# Designing a minibinder against dihydrofolate reductase

The starting design is a 66-residue minibinder that rests its third and fourth helices, and the loop between them, against dihydrofolate reductase from Symbiodiniaceae. All structures and outcomes here are computed, and none has been measured in an experiment.

Target sequence: MSRNHVIGKRGRLPWSIPEDFAYFLEAVRGDVCITGRKCYAELGSAIPGSGLHIVLSTQGITYPDAVVRPSLDAALQAARTHSSCDIANVWICGGTSVYRESFPIAEEFWATLVHADVDGDVYFPHNWQQHFPVEVSRRRSSDENYRYDFVIYRRR

Starting binder sequence: SRRAARDALFEQLRQAVRRLGIDGDEFVASFSELDKDEILFMHRFGQSVAELAKFLGREFERRKAQ

The predicted pose of the binder on its target:
């Protein structure tokens, strides 16, 4: 299962939406999370509450709270072993190149669509709609500053 | 230490929600250890104490009103 949440470079997007962070953290709780090395560095740690955090890197680096694998295929294999029998969901949590690589194989895209005139998807590959054309749920929300939708898209 | 940073954050949140009219002790007591780790993560990723207090305080009051 793939989820796209736009996360700002160096800690902050042009908007700050606590409900969006809480939604993300609740969605991935207990599951496997896959990020690139840059994304891990921006997060500053493994995602709390995840059952396993896998960082994609070909370098021989180790992290105290995450497992390193050299490719998406290797990460998916590690995710399967972690579940032992069946099914933890696997979340692709960024960055841009990891999202793009995941599109051919991901089952769902969980999007937060912020109602703004800014470049919200500048950090997300523009071709996601080709892979996930089916909208299966939508929940509208807002805070003092922004209106937004939590939307789940699925591949055909 | 991570626990010390977490304890400091929650002291700030206690005071911030008090300024919003919320019982700070009851508020802090409502969170599990995992909840607190997640909230520290949000703060480290750039969510300010003021933003967190407004968001979490509103959720706390909503649950209480049921």
């Amino acid at each position: 299962m793939s989820r796209n949440h736009v996360i700002g470079k160096r800690g902050r997007l042009p908007w700050s939406i606590p409900e969006d962070f809480a939604y993300f953290l609740e969605a991935v709780r207990g599951d496997v999370c896959i990020t690139g090395r840059k994304c891990y560095a921006e997060l500053g740690s493994a995602i709390p509450g995840s059952g396993l955090h896998i960082v994609l890197s070909t370098q021989g680096i180790t992290y105290p709270d995450a497992v390193v694998r050299p490719s998406l295929d290797a990460a998916l294999q590690a995710a399967r072993t972690h579940s032992s029998c069946d099914i933890a969901n696997v979340w692709i949590c960024g960055g841009t190149s990891v999202y793009r690589e995941s599109f051919p194989i991901a089952e769902e895209f969980w999007a937060t669509l912020v109602h703004a005139d800014v470049d919200g998807d500048v950090y997300f590959p523009h071709n996601w709609q080709q892979h996930f054309p089916v909208e299966v749920s939508r929940r509208r929300s807002s805070d003092e500053n922004y209106r937004y939708d939590f939307v789940i898209y699925r591949r055909r | 230490s991570r626990r010390a940073a977490r304890d400091a954050l929650f002291e700030q949140l206690r005071q911030a929600v008090r300024r919003l009219g919320i019982d700070g002790d009851e508020f802090v007591a409502s969170f599990s250890e995992l909840d607190k780790d997640e909230i520290l993560f949000m703060h480290r990723f750039g969510q300010s104490v003021a933003e967190l207090a407004k968001f979490l305080g509103r959720e706390f009051e909503r649950r209480k009103a049921q």

On binder helix 3, Phe41, Met42 and Phe45 cover a hydrophobic patch formed by target Pro18, Phe21, Leu25, Leu43 and Pro48, while Leu34 and Glu38 meet target Arg29. Gln47 in the loop and Glu51 on helix 4 hydrogen-bond to target Ser16. Further along, Lys54 pairs with target Glu144, and Phe55 lies over target Pro18, Glu19 and Ala22.

Each trial mutates the incumbent, the best design so far, and is judged against it. Residues belong to the binder unless marked as the target's.

1. What happens when Phe45Asn, Gln47Ile and Glu51Leu are combined? Phe45 touches target Phe21, Glu42 and Leu43, and the other two hydrogen-bond to target Ser16. The set is predicted to diminish binding and is dropped. The variant has no reliable placement on the target. Isoleucine and leucine side chains cannot hydrogen-bond, a plausible cost, but no single mutation can be blamed.

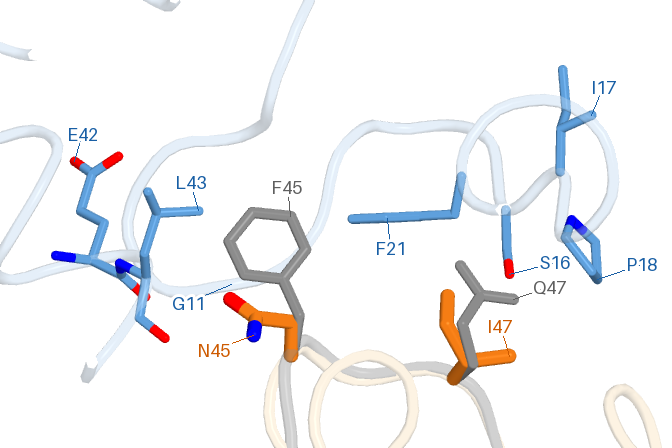
Phe45Asn and Gln47Ile are overlaid on the incumbent's pose, with old side chains gray, new ones orange, and target residues, including Ser16, Phe21 and Leu43, blue. These views use one predicted model apiece and draw its polar contacts as dashes; the text counts only contacts that most of the models share.

2. Does Phe55Tyr matter, adding a hydroxyl to the ring over target Pro18, Glu19 and Ala22? Predicted binding is about the same, so the starting design stays. Tyrosine covers the same residues, suggesting that either ring serves. Elsewhere, Gln47 settles against target Ser16 and Leu34 leaves target Arg29.

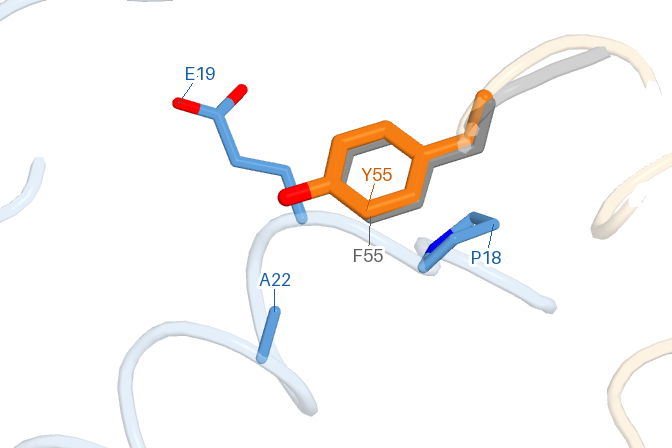
Phe55Tyr is shown with target Pro18, Glu19 and Ala22.

3. How does the binder respond to Phe41Ile with Phe45Asp? Phe41 lies against target Leu25, Leu43 and Pro48, and Phe45 against target Phe21, Glu42 and Leu43. The pair is predicted to diminish binding and is set aside. No dependable complex emerges. Losing aromatic surface may hurt, as may placing a negative charge near target Glu42.

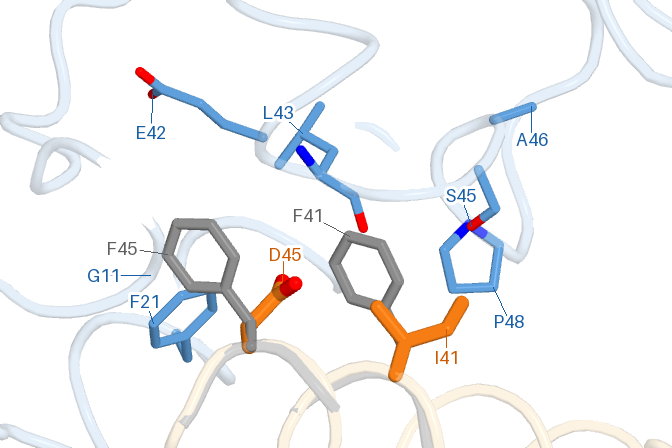
Phe41Ile and Phe45Asp are overlaid on the incumbent's pose near target Phe21, Glu42, Leu43 and Pro48.

4. What follows from Glu38Asp, Met42Ser and Phe45Tyr? Glu38 forms a salt bridge with target Arg29, Met42 touches target Pro18, Phe21 and Leu25, and Phe45 shares that hydrophobic patch. Binding is predicted to diminish, and the incumbent stands. The new contacts are uncertain. Small, polar serine could leave the patch poorly covered, though the other mutations may contribute.

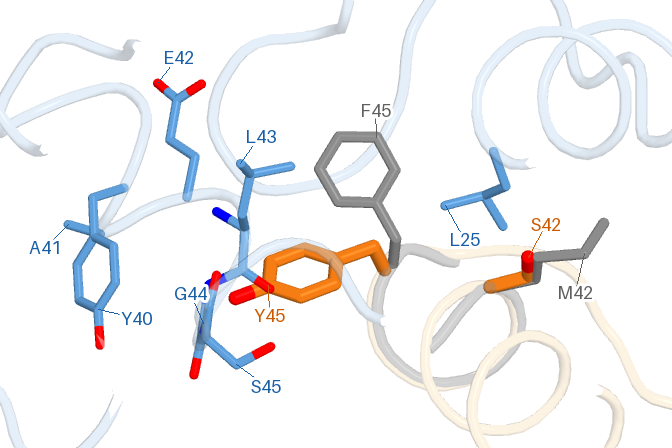
Met42Ser and Phe45Tyr are overlaid on the incumbent's pose near target Leu25, Glu42 and Leu43.

5. What does Glu38Ala do alone, given that Glu38 pairs with target Arg29 and leans on target Leu25? It leaves predicted binding essentially unchanged and is not adopted. Alanine only grazes target Leu25 and Pro48, while Phe41 gains target Phe21 and Leu34 loses target Arg29. The salt bridge seems to add little, as is common where water competes for the charges.

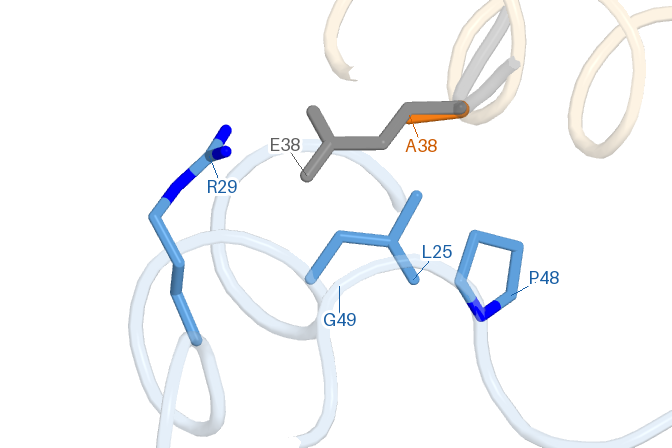
Glu38Ala is shown with target Leu25, Arg29 and Pro48.

6. What if Glu51Asp accompanies Phe55Tyr? Glu51 hydrogen-bonds to target Ser16, and Phe55 covers target Pro18, Glu19 and Ala22. This pair is predicted to boost binding, and the variant becomes the incumbent. Asp51 keeps the hydrogen bond and adds contact with target Pro18, while Tyr55 retains the ring's partners. Phe41 also reaches target Phe21 and Ile47. Since Phe55Tyr alone is neutral, the shorter acid probably makes the difference through a closer fit, perhaps in cooperation with the tyrosine.

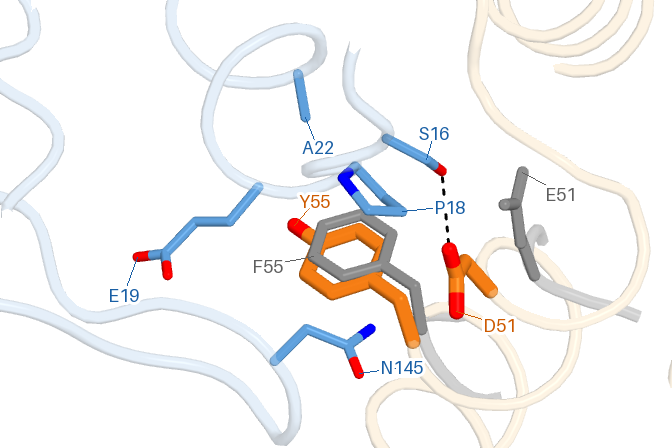
Glu51Asp and Phe55Tyr are shown with target Ser16, Pro18, Glu19 and Ala22.

7. How does Gln47Met fare? Gln47 now touches target Ser16 and Phe21 and hydrogen-bonds to the backbone of target Ile17. The mutation is predicted to diminish binding, so glutamine stays. Methionine touches target Pro18 and Phe21 but lacks the backbone bond, and both Ser48 and Asp51 lose their hydrogen bonds to target Ser16. The amide likely holds this polar network in place.

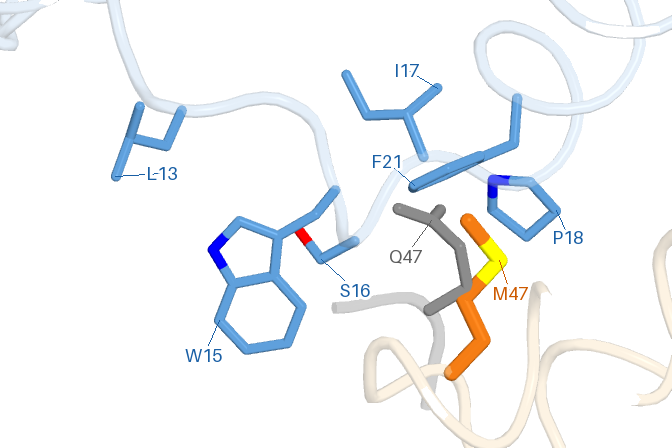
Gln47Met is shown with target Ser16, Ile17, Pro18 and Phe21.

8. What is the effect of Phe45Asn alone, replacing the ring that meets target Phe21, Glu42 and Leu43? It is predicted to boost binding greatly and is carried forward. Asn45 still touches target Phe21 and Leu43, leaves target Glu42, and hydrogen-bonds to the backbone of target Leu43. A compact polar group apparently suits this edge of the patch. The loss in trial 1 therefore probably reflects the accompanying mutations or the different background.

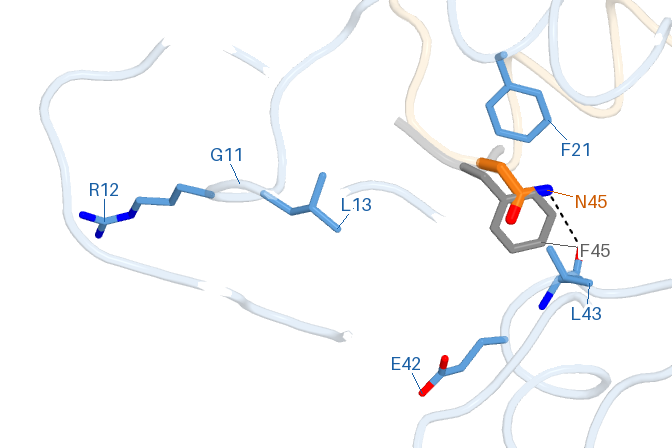
Phe45Asn is shown with target Phe21, Glu42 and Leu43.

9. Where do Asp37Trp, Asn45Val and Gln47Ser lead? Asp37 just brushes target Pro48, while Asn45 and Gln47 bond to the backbone of target Leu43 and Ile17, respectively. The set is predicted to diminish binding sharply and is discarded. Trp37 adds no real contact. Both backbone bonds vanish, although Ser47 still bonds to target Ser16, and Phe41 loses target Phe21 and Ile47. Losing the amides is a likely cause, with their shares unresolved.

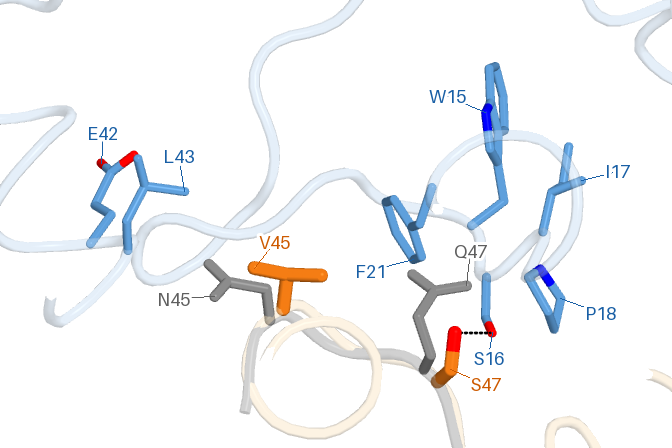
Asn45Val and Gln47Ser are shown with target Ser16, Ile17, Phe21 and Leu43.

10. What comes of Arg6Gln, Leu34Val and Lys54Arg? Arg6, on helix 1, has no lasting target contact, Leu34 now touches target Gly49, and Lys54 pairs with target Glu144. Together they are predicted to boost binding, and all three are kept. Neither Gln6 nor Val34 steadily engages the target, and Arg54 preserves the salt bridge. Asp51 gains a hydrogen bond to target Asn145 and Gln47 reaches target Pro18, though helix 3 sheds some contact. Arginine's broad charged group may seat helix 4 better, but its effect is not isolated.

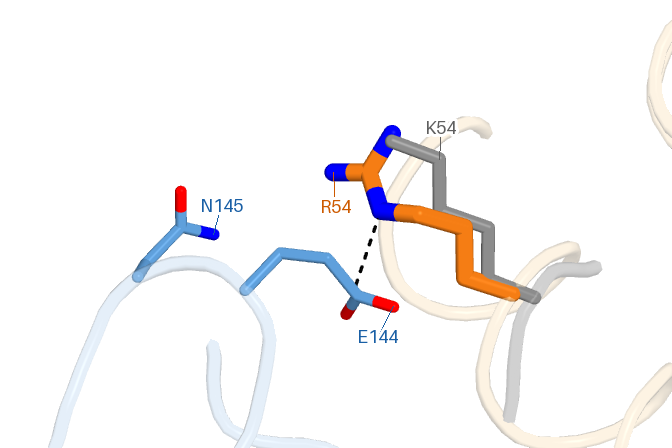
Lys54Arg is shown with target Glu144 and Asn145.

11. How do Glu38Tyr, Gln47Arg and Arg58Lys act together? Glu38 pairs with target Arg29, Gln47 bonds to the backbone of target Trp15 and Ile17, and Arg58 on helix 4 pairs with target Glu144. Binding is predicted to diminish greatly, so none is retained. The binder shifts, with Tyr38 lying on target Pro18, Phe21, Ala22 and Leu25, and Met42 losing target Pro18 and Ala22. Arg47 lacks the backbone bonds, while Lys58 keeps its bridge. Tyrosine may compete for Met42's site as the loop loses its hold.

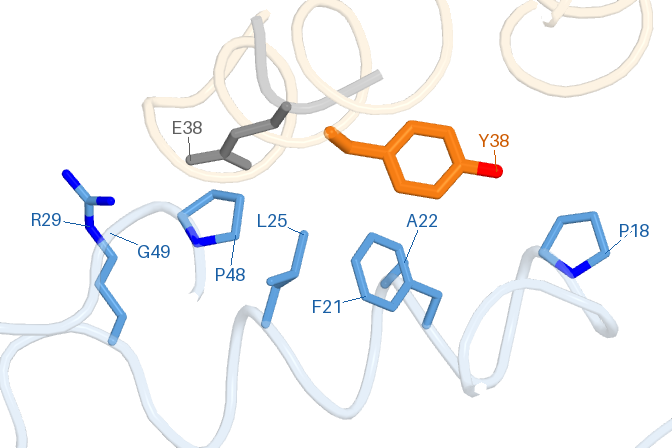
Glu38Tyr is shown with target Pro18, Phe21, Ala22, Leu25 and Arg29.

12. What about Phe41His, Asp51Phe and Arg54His? Phe41 sits among target Phe21, Leu25, Leu43 and Pro48, Asp51 bonds to target Ser16 and Asn145, and Arg54 pairs with target Glu144. The combination is predicted to diminish binding severely and is dropped. It cannot be positioned with confidence. A more polar ring in the hydrophobic patch, bulk in place of a small acid, and a mostly uncharged replacement for arginine could each contribute.

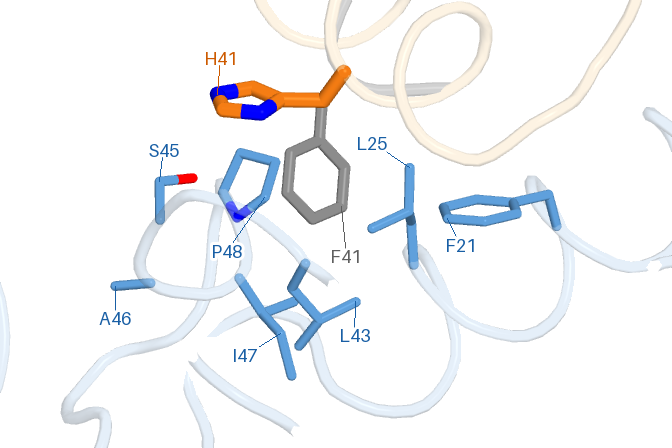
Phe41His is overlaid on the incumbent's pose among target Phe21, Leu25, Leu43 and Pro48.

13. What results from Gly46Gln with Tyr55Lys? Gly46, in the loop, skims target Trp15 and Ser16, and Tyr55 covers target Pro18, Glu19 and Ala22. The pair is predicted to diminish binding greatly, leaving the incumbent in place. No trustworthy binding geometry is found. The loop may need glycine's backbone freedom, or position 55 may need a broad ring.

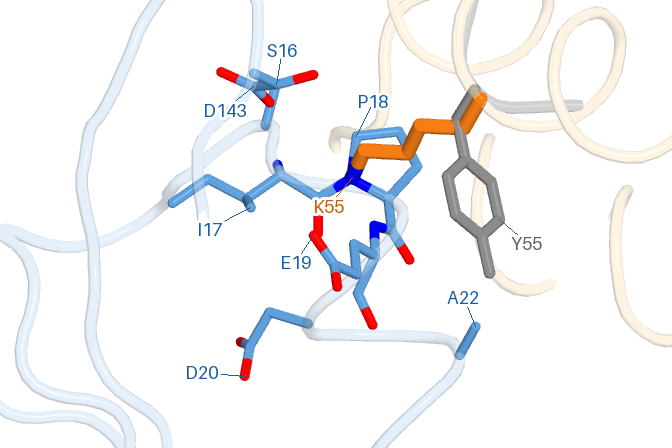
Tyr55Lys is overlaid on the incumbent's pose near target Pro18, Glu19 and Ala22.

14. How do Gly46Ser, Gln47Trp and Asp51His compare with the incumbent? Gly46 lies near target Trp15, Gln47 bonds to the backbone of target Trp15 and Ile17, and Asp51 bonds to target Ser16 and Asn145. They are predicted to diminish binding steeply and are not kept. The binder's placement is uncertain. Every replacement is larger, so crowding of the polar network is a reasonable guess.

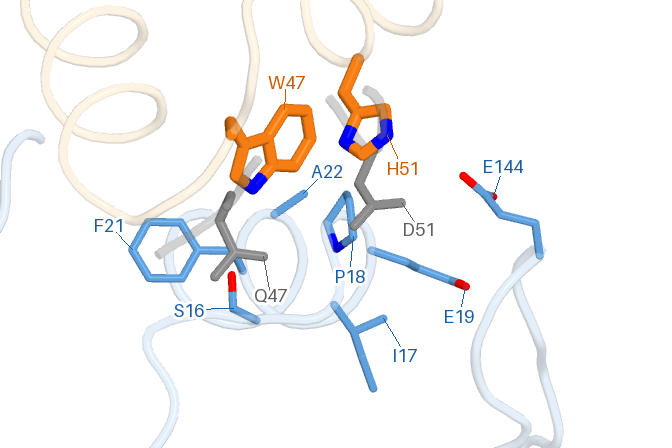
Gln47Trp and Asp51His are shown with target Ser16, Ile17, Pro18 and Phe21.

15. What does Glu38Ala do in the present incumbent, where Glu38 pairs with target Arg29 and touches target Pro48? Predicted binding holds about level, and glutamate stays. Alanine makes only glancing contact with target Leu25 and Pro48. As in trial 5, the salt bridge appears dispensable.

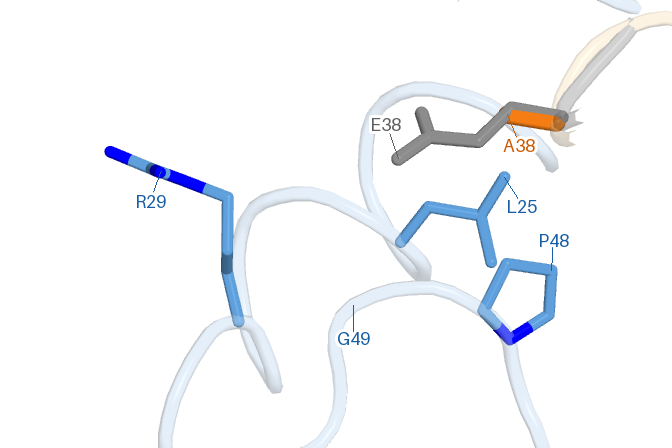
Glu38Ala is shown beside target Leu25, Arg29, Pro48 and Gly49.

16. How does Asn45His affect a site where asparagine touches target Phe21 and Leu43 and bonds to the latter's backbone? It is predicted to diminish binding, so Asn45 remains. Histidine makes the same contacts, hydrogen bond included, so they do not explain the result. Its larger ring may simply fit less comfortably.

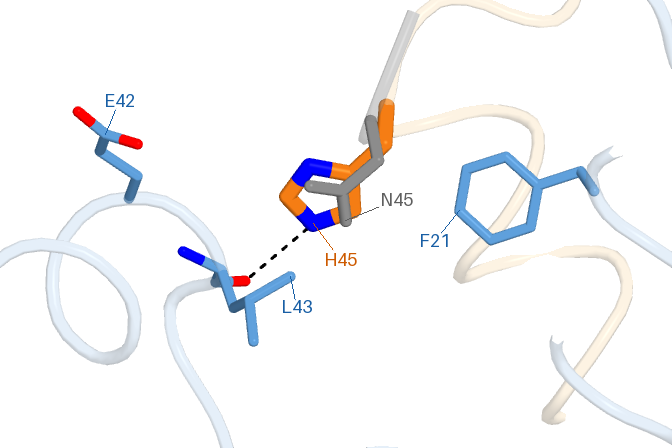
Asn45His is shown with target Phe21, Glu42 and Leu43.

17. What happens with Glu38Val and Tyr55His? Glu38 meets target Arg29 and Pro48, and Tyr55 spans target Pro18, Glu19 and Ala22. Binding is predicted to diminish greatly, and the pair is rejected. Val38 retains only target Pro18's distant counterpart in the patch, target Pro48, and His55 no longer reaches target Ala22. Because alanine is tolerated at 38, suspicion falls on the smaller, more polar ring at 55, although branched valine could also strain helix 3.

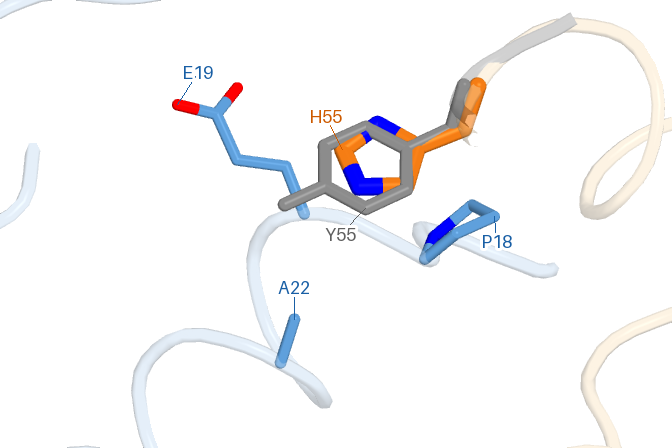
Tyr55His is shown with target Pro18, Glu19 and Ala22.

18. What do Asn45Ile and Gln47Phe change? Asn45 bonds to the backbone of target Leu43, and Gln47 to that of target Trp15 and Ile17. The pair is predicted to diminish binding sharply and is not adopted. Ile45 rests on target Phe21 and Leu43, and Phe47 on target Ser16, Ile17, Pro18 and Phe21. The backbone bonds disappear, however, as does the bond from Ser48 to target Ser16. Hydrophobic contact seems unable to replace them.

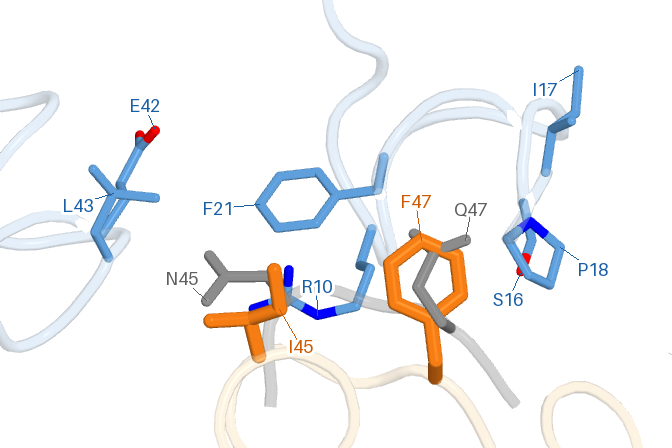
Asn45Ile and Gln47Phe are shown with target Ser16, Ile17, Phe21 and Leu43.

The best design overall is the incumbent from trial 10, carrying Arg6Gln, Leu34Val, Phe45Asn, Glu51Asp, Lys54Arg and Phe55Tyr. It is predicted to bind far better than the starting design, and its interface is modelled with confidence.

Final binder sequence: SRRAAQDALFEQLRQAVRRLGIDGDEFVASFSEVDKDEILFMHRNGQSVADLARYLGREFERRKAQ

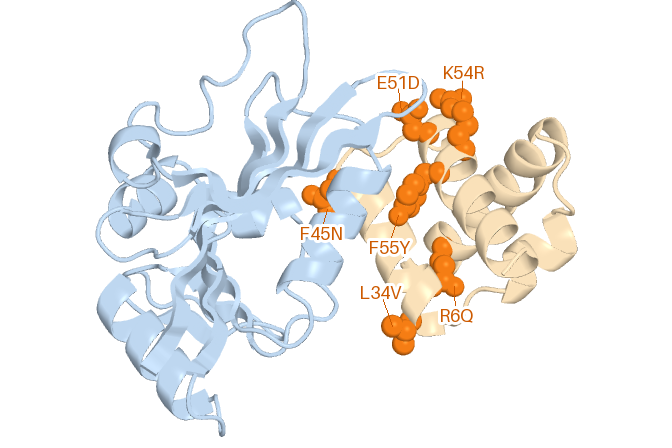
The final complex shows the target in pale blue, the binder in pale orange, and side chains that differ from the start as orange spheres.

The predictions favor a hydrophobic center bordered by well-fitted polar groups. Phe41 and Met42 cover the patch around target Phe21 and Leu25, and tyrosine or phenylalanine at 55 covers target Pro18, Glu19 and Ala22. At the border, the best-supported choices are a compact asparagine at 45, bonding to the backbone of target Leu43, and glutamine at 47, bonding to the backbone of target Trp15 and Ile17. The favored design also has a short acid at 51 for target Ser16 and Asn145, and arginines at 54 and 58 facing target Glu144. Position 38 can do without its salt bridge.

The predictions argue against rings at 45 and against trading the amides at 45 and 47 for hydrophobic side chains. Smaller or more polar residues at 41, 42 and 55 (tyrosine aside), bulk at 51 and replacements for Gly46 also look best avoided, though that evidence comes only from combined mutations.